# Editing a minibinder against an HNH domain-containing protein

The target is an HNH domain-containing protein, possibly just one domain of it. Its binding site combines hydrophobic side chains, glycine-containing loops and several positive charges.

Target sequence: MNEKECRERANEREAGYCALCGLYLPLTLHHRKKRSQGGKWDLTNCVMVCGHGTKGCHGWIENNPNAAEDKGFHVRPWQNPAETPLLYQGRQALLTEEGTVEHVS

Starting 75-residue minibinder: MSEIERLLAEFERAVEELPNPDDRDMARTMLTFALMRILERGGPDTRERIARTIRQAIEFVERIAEQDRREADEQ

Predicted structure:
């Protein structure tokens, strides 16, 4: 899927609630795996988080890369986002290519 | 003590009980941002929105704590 479609569907999935903290806030698209490292425009890699730049969860993710990786908001180039759990709104989950959230443990 | 002051104290107590300092920093960062956004908007419902947002932040912290307990019990 292209960028436009990915943004639309990621916004539909999160519905205004931050993927990390779950608060209803203005959201920004975040790539779990960087595009420069093979990250794709798809629903397993793209999430909507609150804030921008250095603010909110977006800022926390950028300012705390090791902690964000531990929570699944940074994915290494050799990892598959579809198989890498994330702390989705306080609960461990996997994102599916279909745009659903499957809670684990 | 006002309702907001009680809720902030409850939030801080819940955060201080999280064992991972990264989780504590994350929780404080997201609540700070959310409250700043509410104050920037303003309006007659500001106090109600602040209280609701702190309650939701407490719920987020409690979900993290519950996840930690489940993982510990599975060990």
């Amino acid at each position: 899927m292209n960028e436009k479609e990915c943004r639309e569907r990621a916004n539909e999935r999160e519905a205004g609630y931050c993927a990390l903290c779950g608060l209803y806030l203005p959201l920004t698209l975040h790539h779990r795996k960087k595009r420069s490292q093979g990250g794709k425009w798809d629903l397993t890699n793209c999430v909507m988080v609150c804030g921008h730049g250095t603010k909110g969860c977006h800022g926390w993710i950028e300012n705390n890369p090791n902690a964000a990786e531990d929570k699944g908001f940074h994915v290494r180039p050799w990892q598959n986002p579809a198989e890498t759990p994330l702390l989705y709104q306080g609960r461990q989950a996997l994102l599916t290519e279909e745009g659903t959230v499957e809670h684990v443990s | 003590m006002s309702e907001i002051e009680r809720l902030l104290a409850e939030f801080e107590r819940a955060v201080e009980e999280l064992p991972n300092p990264d989780d504590r920093d994350m929780a404080r960062t997201m609540l700070t941002f959310a409250l700043m956004r509410i104050l920037e908007r303003g309006g007659p419902d500001t106090r109600e929105r602040i209280a609701r947002t702190i309650r939701q932040a407490i719920e987020f912290v409690e979900r993290i704590a519950e996840q930690d307990r489940r993982e510990a019990d599975e060990q």

The binder's helix 2 lies across target L25, G56, W60 and K71, while helix 3 meets target L20, C21 and Q89 through Q92. All structures and outcomes here are computed predictions, not laboratory measurements. Each round edits the current lead, the best design so far, and is judged against it.

## Round 1: D25A+Q67A

Q: Binder D25 hydrogen-bonds to target W60, and binder Q67 rests against target Q92. What happens when both become alanine?

A: The pair is predicted to diminish binding and is dropped. A25 only grazes W60, and A67 has no steady partner. Trimming both side chains probably leaves too little contact, though their separate costs are unknown.

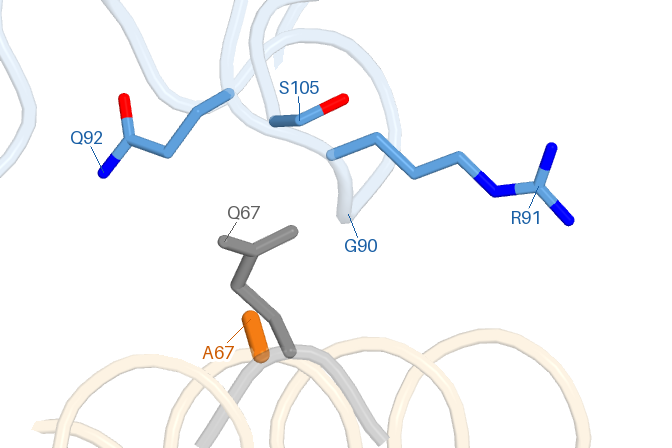
Q67A is shown near target G90, R91 and Q92, with the old side chain gray, the new one orange and target residues blue. Only one of the repeated predictions is pictured each time, with dashes for its possible hydrogen bonds; the description keeps to bonds found in a majority of the models.

## Round 2: F33M+R63W

Q: Binder F33 sits against target L25, C50, G51, K55 and G56. Binder R63 hydrogen-bonds to the target's Q89 backbone and touches G90 and R91. How do methionine and tryptophan compare?

A: They are strongly disfavored by the calculation. The binder cannot be placed reliably, so no new contacts explain the result.

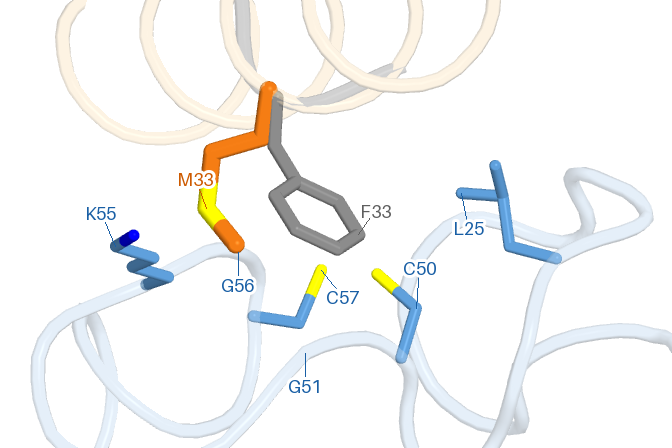
F33M is overlaid on the earlier pose, near target L25, C50, K55 and G56.

## Round 3: F33D+F60M

Q: Binder F33 covers the target loop around G56, while binder F60 contacts target L20, C21, Q89 and G90. What if both rings are replaced?

A: This is expected to hurt badly. D33 hydrogen-bonds to the G56 backbone but loses the other partners, and M60 keeps only C21. One hydrogen bond apparently cannot replace two broad nonpolar surfaces.

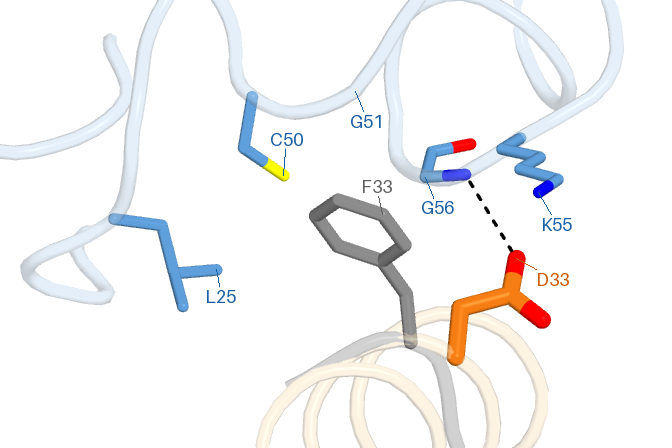
F33D appears with target L25, C50, G51, K55 and G56.

## Round 4: M26K+E71S

Q: Binder M26 nestles among target L20, W60 and K71, and binder E71 brushes target Q92. What do lysine and serine do?

A: They are predicted to be very harmful, and no dependable arrangement emerges. A positive charge in a largely hydrophobic spot beside target K71 is a plausible cause, but M26K is not tested alone.

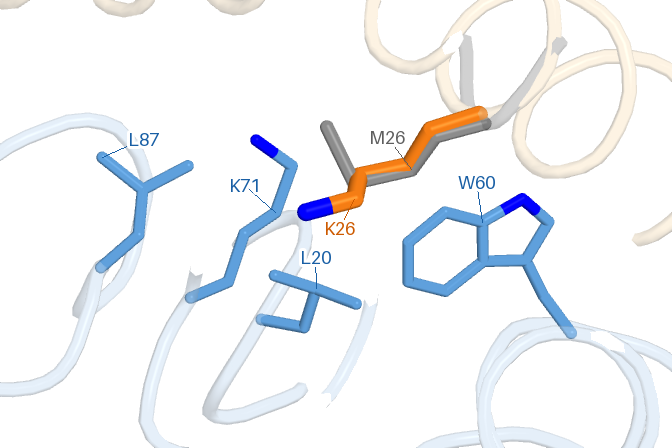
M26K is laid onto the earlier pose, among target L20, W60, K71 and L87.

## Round 5: F33H+I64M

Q: Binder F33 spans target L25 and the G56 loop, and binder I64 lightly touches target L87 and G90. How do histidine and methionine fare?

A: The pair is predicted to be harmless, with no clear gain, so the current lead stays. H33 keeps C50, G51 and G56, and M64 settles against L87. A flat ring may preserve the essential fit, although M64 could be offsetting a loss.

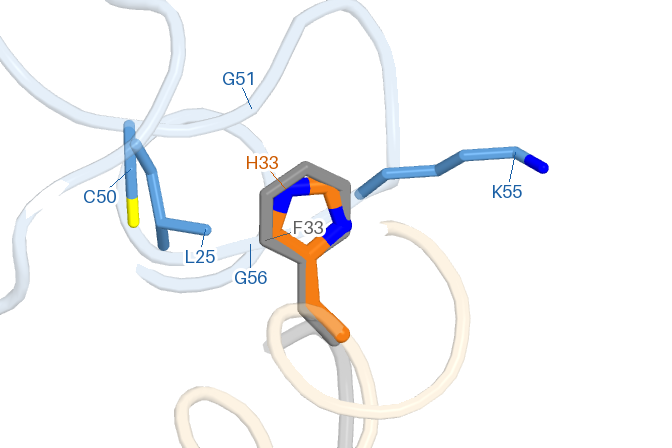
F33H is drawn beside target L25, C50, G51, K55 and G56.

## Round 6: D23W+I64D

Q: Binder D23 forms a salt bridge with target K71, and binder I64 skims target L87 and G90. What follows from tryptophan at 23 and aspartate at 64?

A: Binding is predicted to diminish sharply. The placement is too uncertain to read contacts from. Removing the salt bridge or putting a charge beside nonpolar L87 could each contribute.

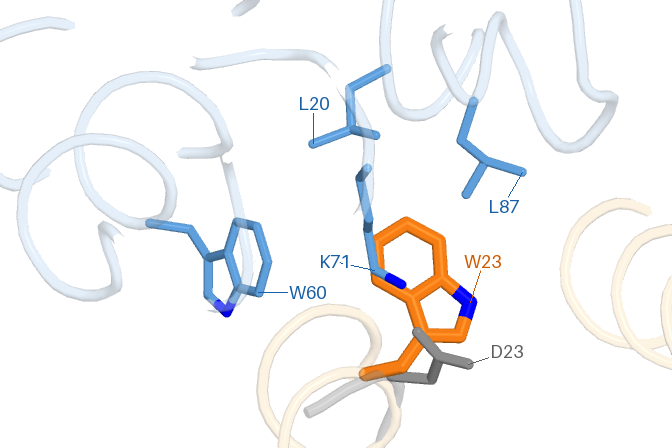
D23W is superimposed on the earlier pose, with target L20, W60, K71 and L87.

## Round 7: D25V+T29S

Q: Binder D25 hydrogen-bonds to target W60, and binder T29 leans on the same residue. What is the effect of valine and serine?

A: The edits are expected to hurt. V25 hardly reaches W60, and S29, lacking threonine's methyl group, makes no lasting contact. Thinner coverage of the tryptophan is the likely cost.

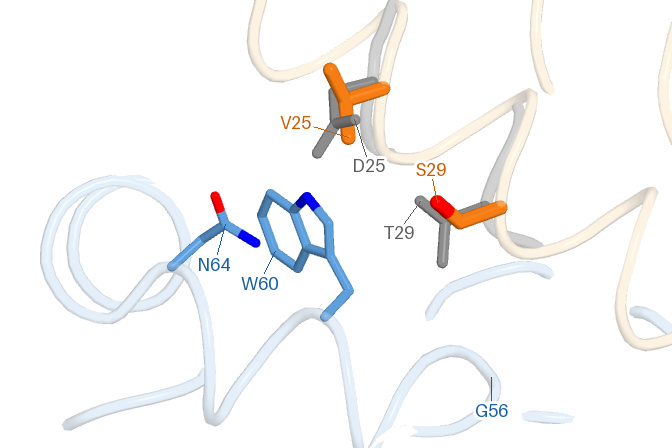
D25V+T29S is shown with target G56, W60 and N64.

## Round 8: D25K+F33M

Q: Binder D25 engages target W60, and binder F33 lies over target L25 and the G56 loop. What if they become lysine and methionine?

A: The calculation strongly disfavors them. K25 has no stable partner, and M33 keeps G51, K55 and G56 but loses L25 and C50. Binder M30 also trades target L23 for G56 and C57. Both F33M variants fare poorly, suggesting that a flexible chain cannot stand in for the ring, though neither isolates it.

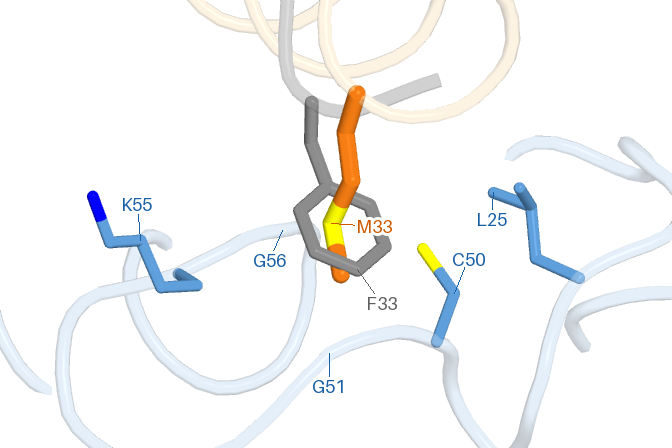
F33M appears beside target L25, C50, G51, K55 and G56.

## Round 9: R63Y+R70I

Q: Binder R63 runs along target Q89, G90 and R91, while binder R70 just reaches target S105. How do tyrosine and isoleucine compare?

A: They are predicted to diminish binding greatly. Without a trustworthy placement, contacts offer no explanation. As in round 2, a bulky ring at 63 may fit poorly.

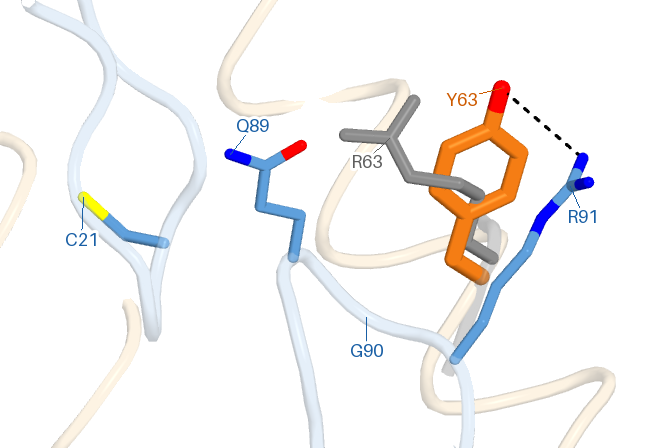
R63Y is overlaid on the earlier pose, near target C21, Q89, G90 and R91.

## Round 10: D23S+T29A

Q: Binder D23 pairs with target K71, and binder T29 touches target W60. What do smaller side chains do?

A: They are expected to hurt severely. S23 still hydrogen-bonds to K71 and A29 still meets W60, so the contacts only partly explain the drop. The lost charge pairing may be important.

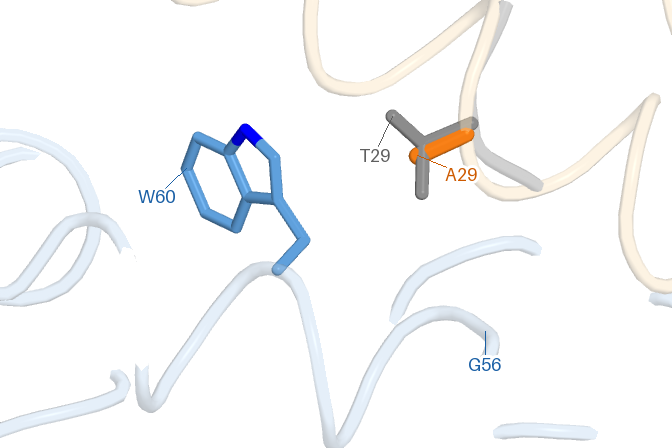
T29A is drawn with target G56 and W60.

## Round 11: R37L+F60W

Q: Binder R37 contacts target L25, and binder F60 bridges target L20, C21, Q89 and G90. What comes of leucine and tryptophan?

A: The pair is predicted to be harmful, leaving the starting design as the current lead. L37 shifts to target P26. W60 of the binder hydrogen-bonds to the L20 backbone and keeps the other partners, while binder I64 gains target G90. These contacts do not explain the decline.

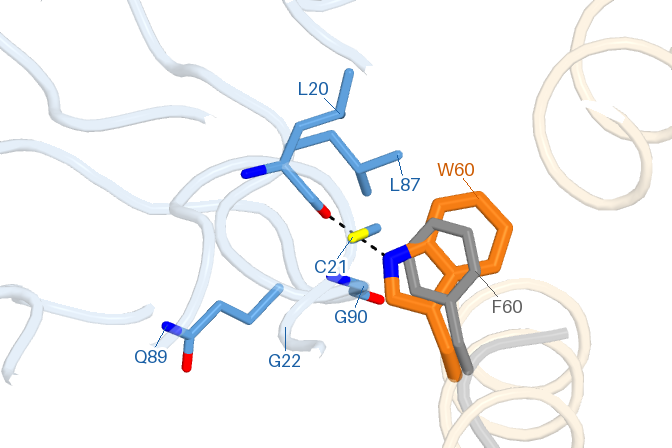
F60W is shown among target L20, C21, Q89 and G90.

## Round 12: F33Y+Q56R

Q: Binder F33 covers target L25 and the G56 loop, while binder Q56 scarcely meets target L23. What do tyrosine and arginine do?

A: They are predicted to boost binding, and both enter the current lead. Y33 retains all of the phenylalanine's partners. R56 lies against target Y17 and hydrogen-bonds to the target's G22 backbone. Arginine's longer reach may account for the gain, but the edits are not separated.

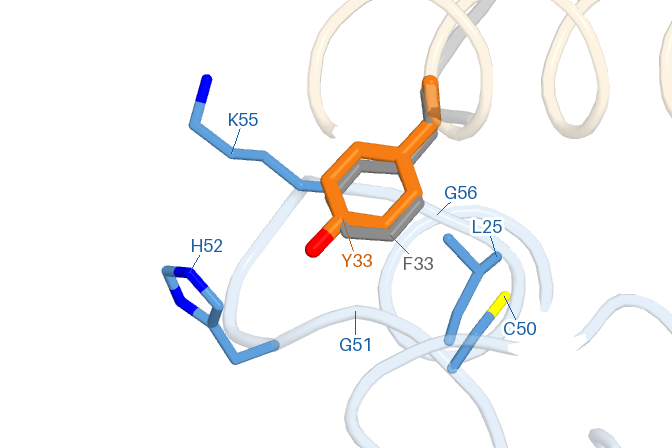
F33Y appears with target L25, C50, G51, H52, K55 and G56.

## Round 13: R37I+Q67V

Q: Binder R37 rests on target L25, and binder Q67 on target Q92. How do two branched hydrophobic residues fare?

A: They are favored by the calculation and carried forward. I37 touches both target L25 and P26, V67 only brushes target G90, and binder T29 gains target G56. Isoleucine may suit this nonpolar patch, of which leucine in round 11 reaches only P26.

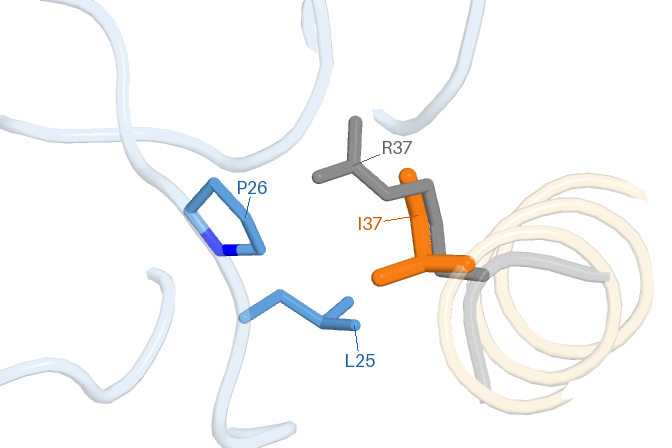
R37I is drawn beside target L25 and P26.

## Round 14: D23F+D25S

Q: Binder D23 makes the salt bridge to target K71, and binder D25 the hydrogen bond to target W60. What if they become phenylalanine and serine?

A: This is expected to hurt and is not kept. S25 preserves the hydrogen bond, and F23 lies against target K71 and L87. However, binder M26 loses target K71, and binder F60 loses target L20. The ring probably disturbs nearby packing as well as removing the charge pair.

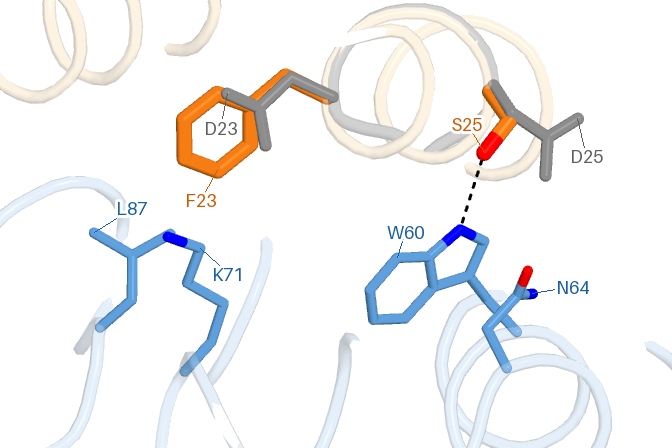
D23F+D25S is shown with target W60, N64, K71 and L87.

## Round 15: D25Q+M36R

Q: Binder D25 hydrogen-bonds to target W60, and binder M36 grazes target K55. What follows from glutamine and arginine?

A: Predicted binding is about unchanged, and the current lead stays. Q25 lightly touches target W60 and N64, R36 brings a like charge near K55, and binder T29 loses target G56. The hydrogen bond at 25 therefore seems dispensable, so its loss alone may not explain earlier declines.

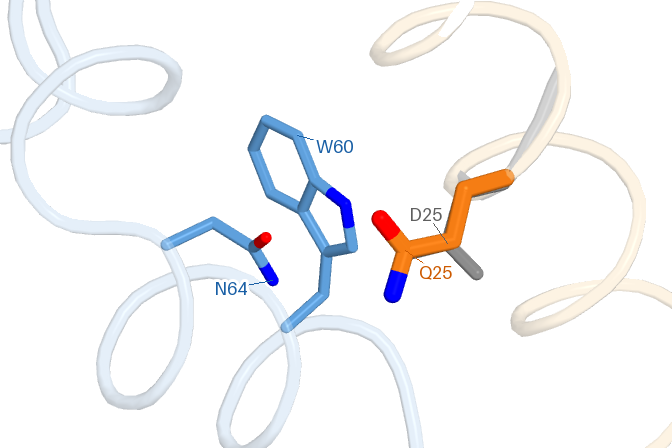
D25Q appears near target W60 and N64.

## Round 16: M30G+V67Y

Q: Binder M30 presses on target C21 and L23, while binder V67 skims target G90. What happens when one shrinks and the other grows?

A: The pair is predicted to be helpful and joins the current lead. G30 makes only faint contact with target C21, L23 and C57, while Y67 lies against target L87 and Q92. Binder A34 switches from target L25 to L23, and binder I37 also loses L25. Tyrosine may add useful surface, and glycine may let helix 2 settle differently.

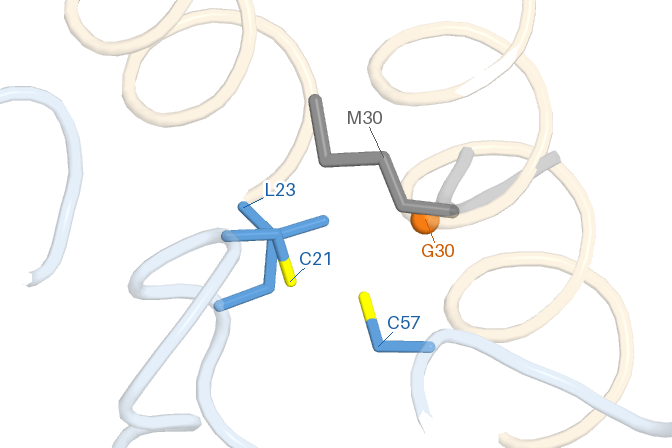
M30G is drawn with target C21, L23 and C57.

## Round 17: R63L+I64V

Q: Binder R63 hydrogen-bonds to the target's Q89 backbone and touches G90 and the similarly charged R91. Binder I64 hardly meets G90. How do leucine and valine compare?

A: They are predicted to be harmless but bring no clear gain and are not adopted. L63 keeps G90 and R91, V64 brushes target L87 and G90, and binder R56 adds packing against target G22 and L23. Relief of charge repulsion may balance the lost hydrogen bond.

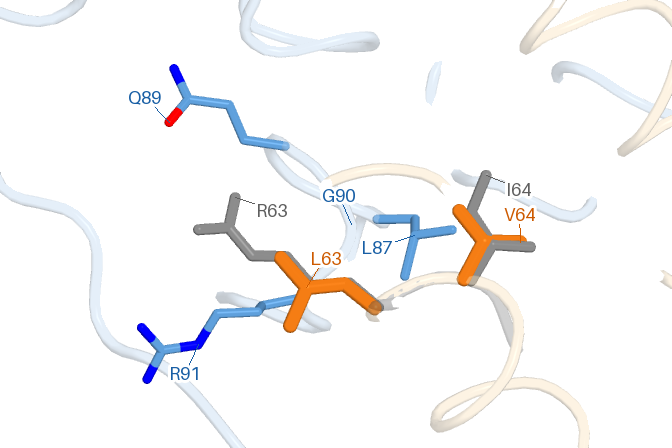
R63L+I64V is shown beside target L87, Q89, G90 and R91.

## The overall best design: M30G+F33Y+R37I+Q56R+Q67Y

The design from round 16 is strongly favored over the start by the calculation, and its interface is predicted with confidence.

Final sequence: MSEIERLLAEFERAVEELPNPDDRDMARTGLTYALMIILERGGPDTRERIARTIRRAIEFVERIAEYDRREADEQ

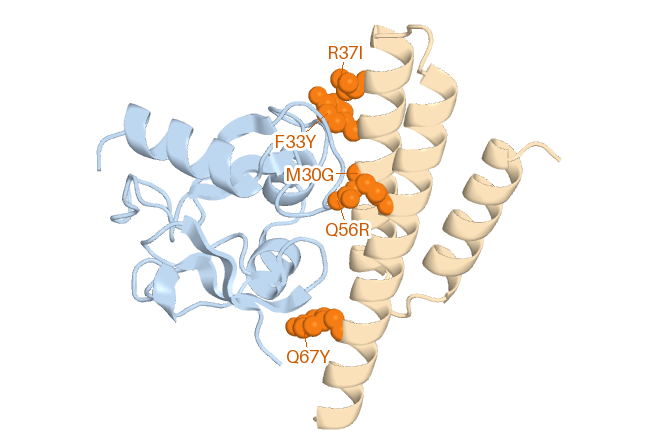
The whole final complex has the target in pale blue and the binder in pale orange, with side chains that differ from the start as orange spheres.

## What this target wants from a binder

Every round pairs two edits, so preferences at single positions are inferences.

On binder helix 2, the predictions favor an aspartate at 23 opposite target K71, with methionine at 26 and threonine at 29 against target W60. At 33 they favor a flat ring over the target's G56 loop, with tyrosine in the best design. Position 25 accepts aspartate or glutamine, 30 can be as small as glycine, and 37 accommodates isoleucine.

On binder helix 3, they favor arginine at 56 reaching target Y17 and G22, phenylalanine at 60 bridging two target loops, and tyrosine at 67 against target L87 and Q92. Position 63 tolerates arginine or leucine, and 64 accepts several nonpolar side chains.

The predictions disfavor binders that lose the negative charge at 23, put a charge at 26 or 64, shrink 29, remove the ring at 33, swap F60 for methionine or tryptophan, or carry a large aromatic residue at 63.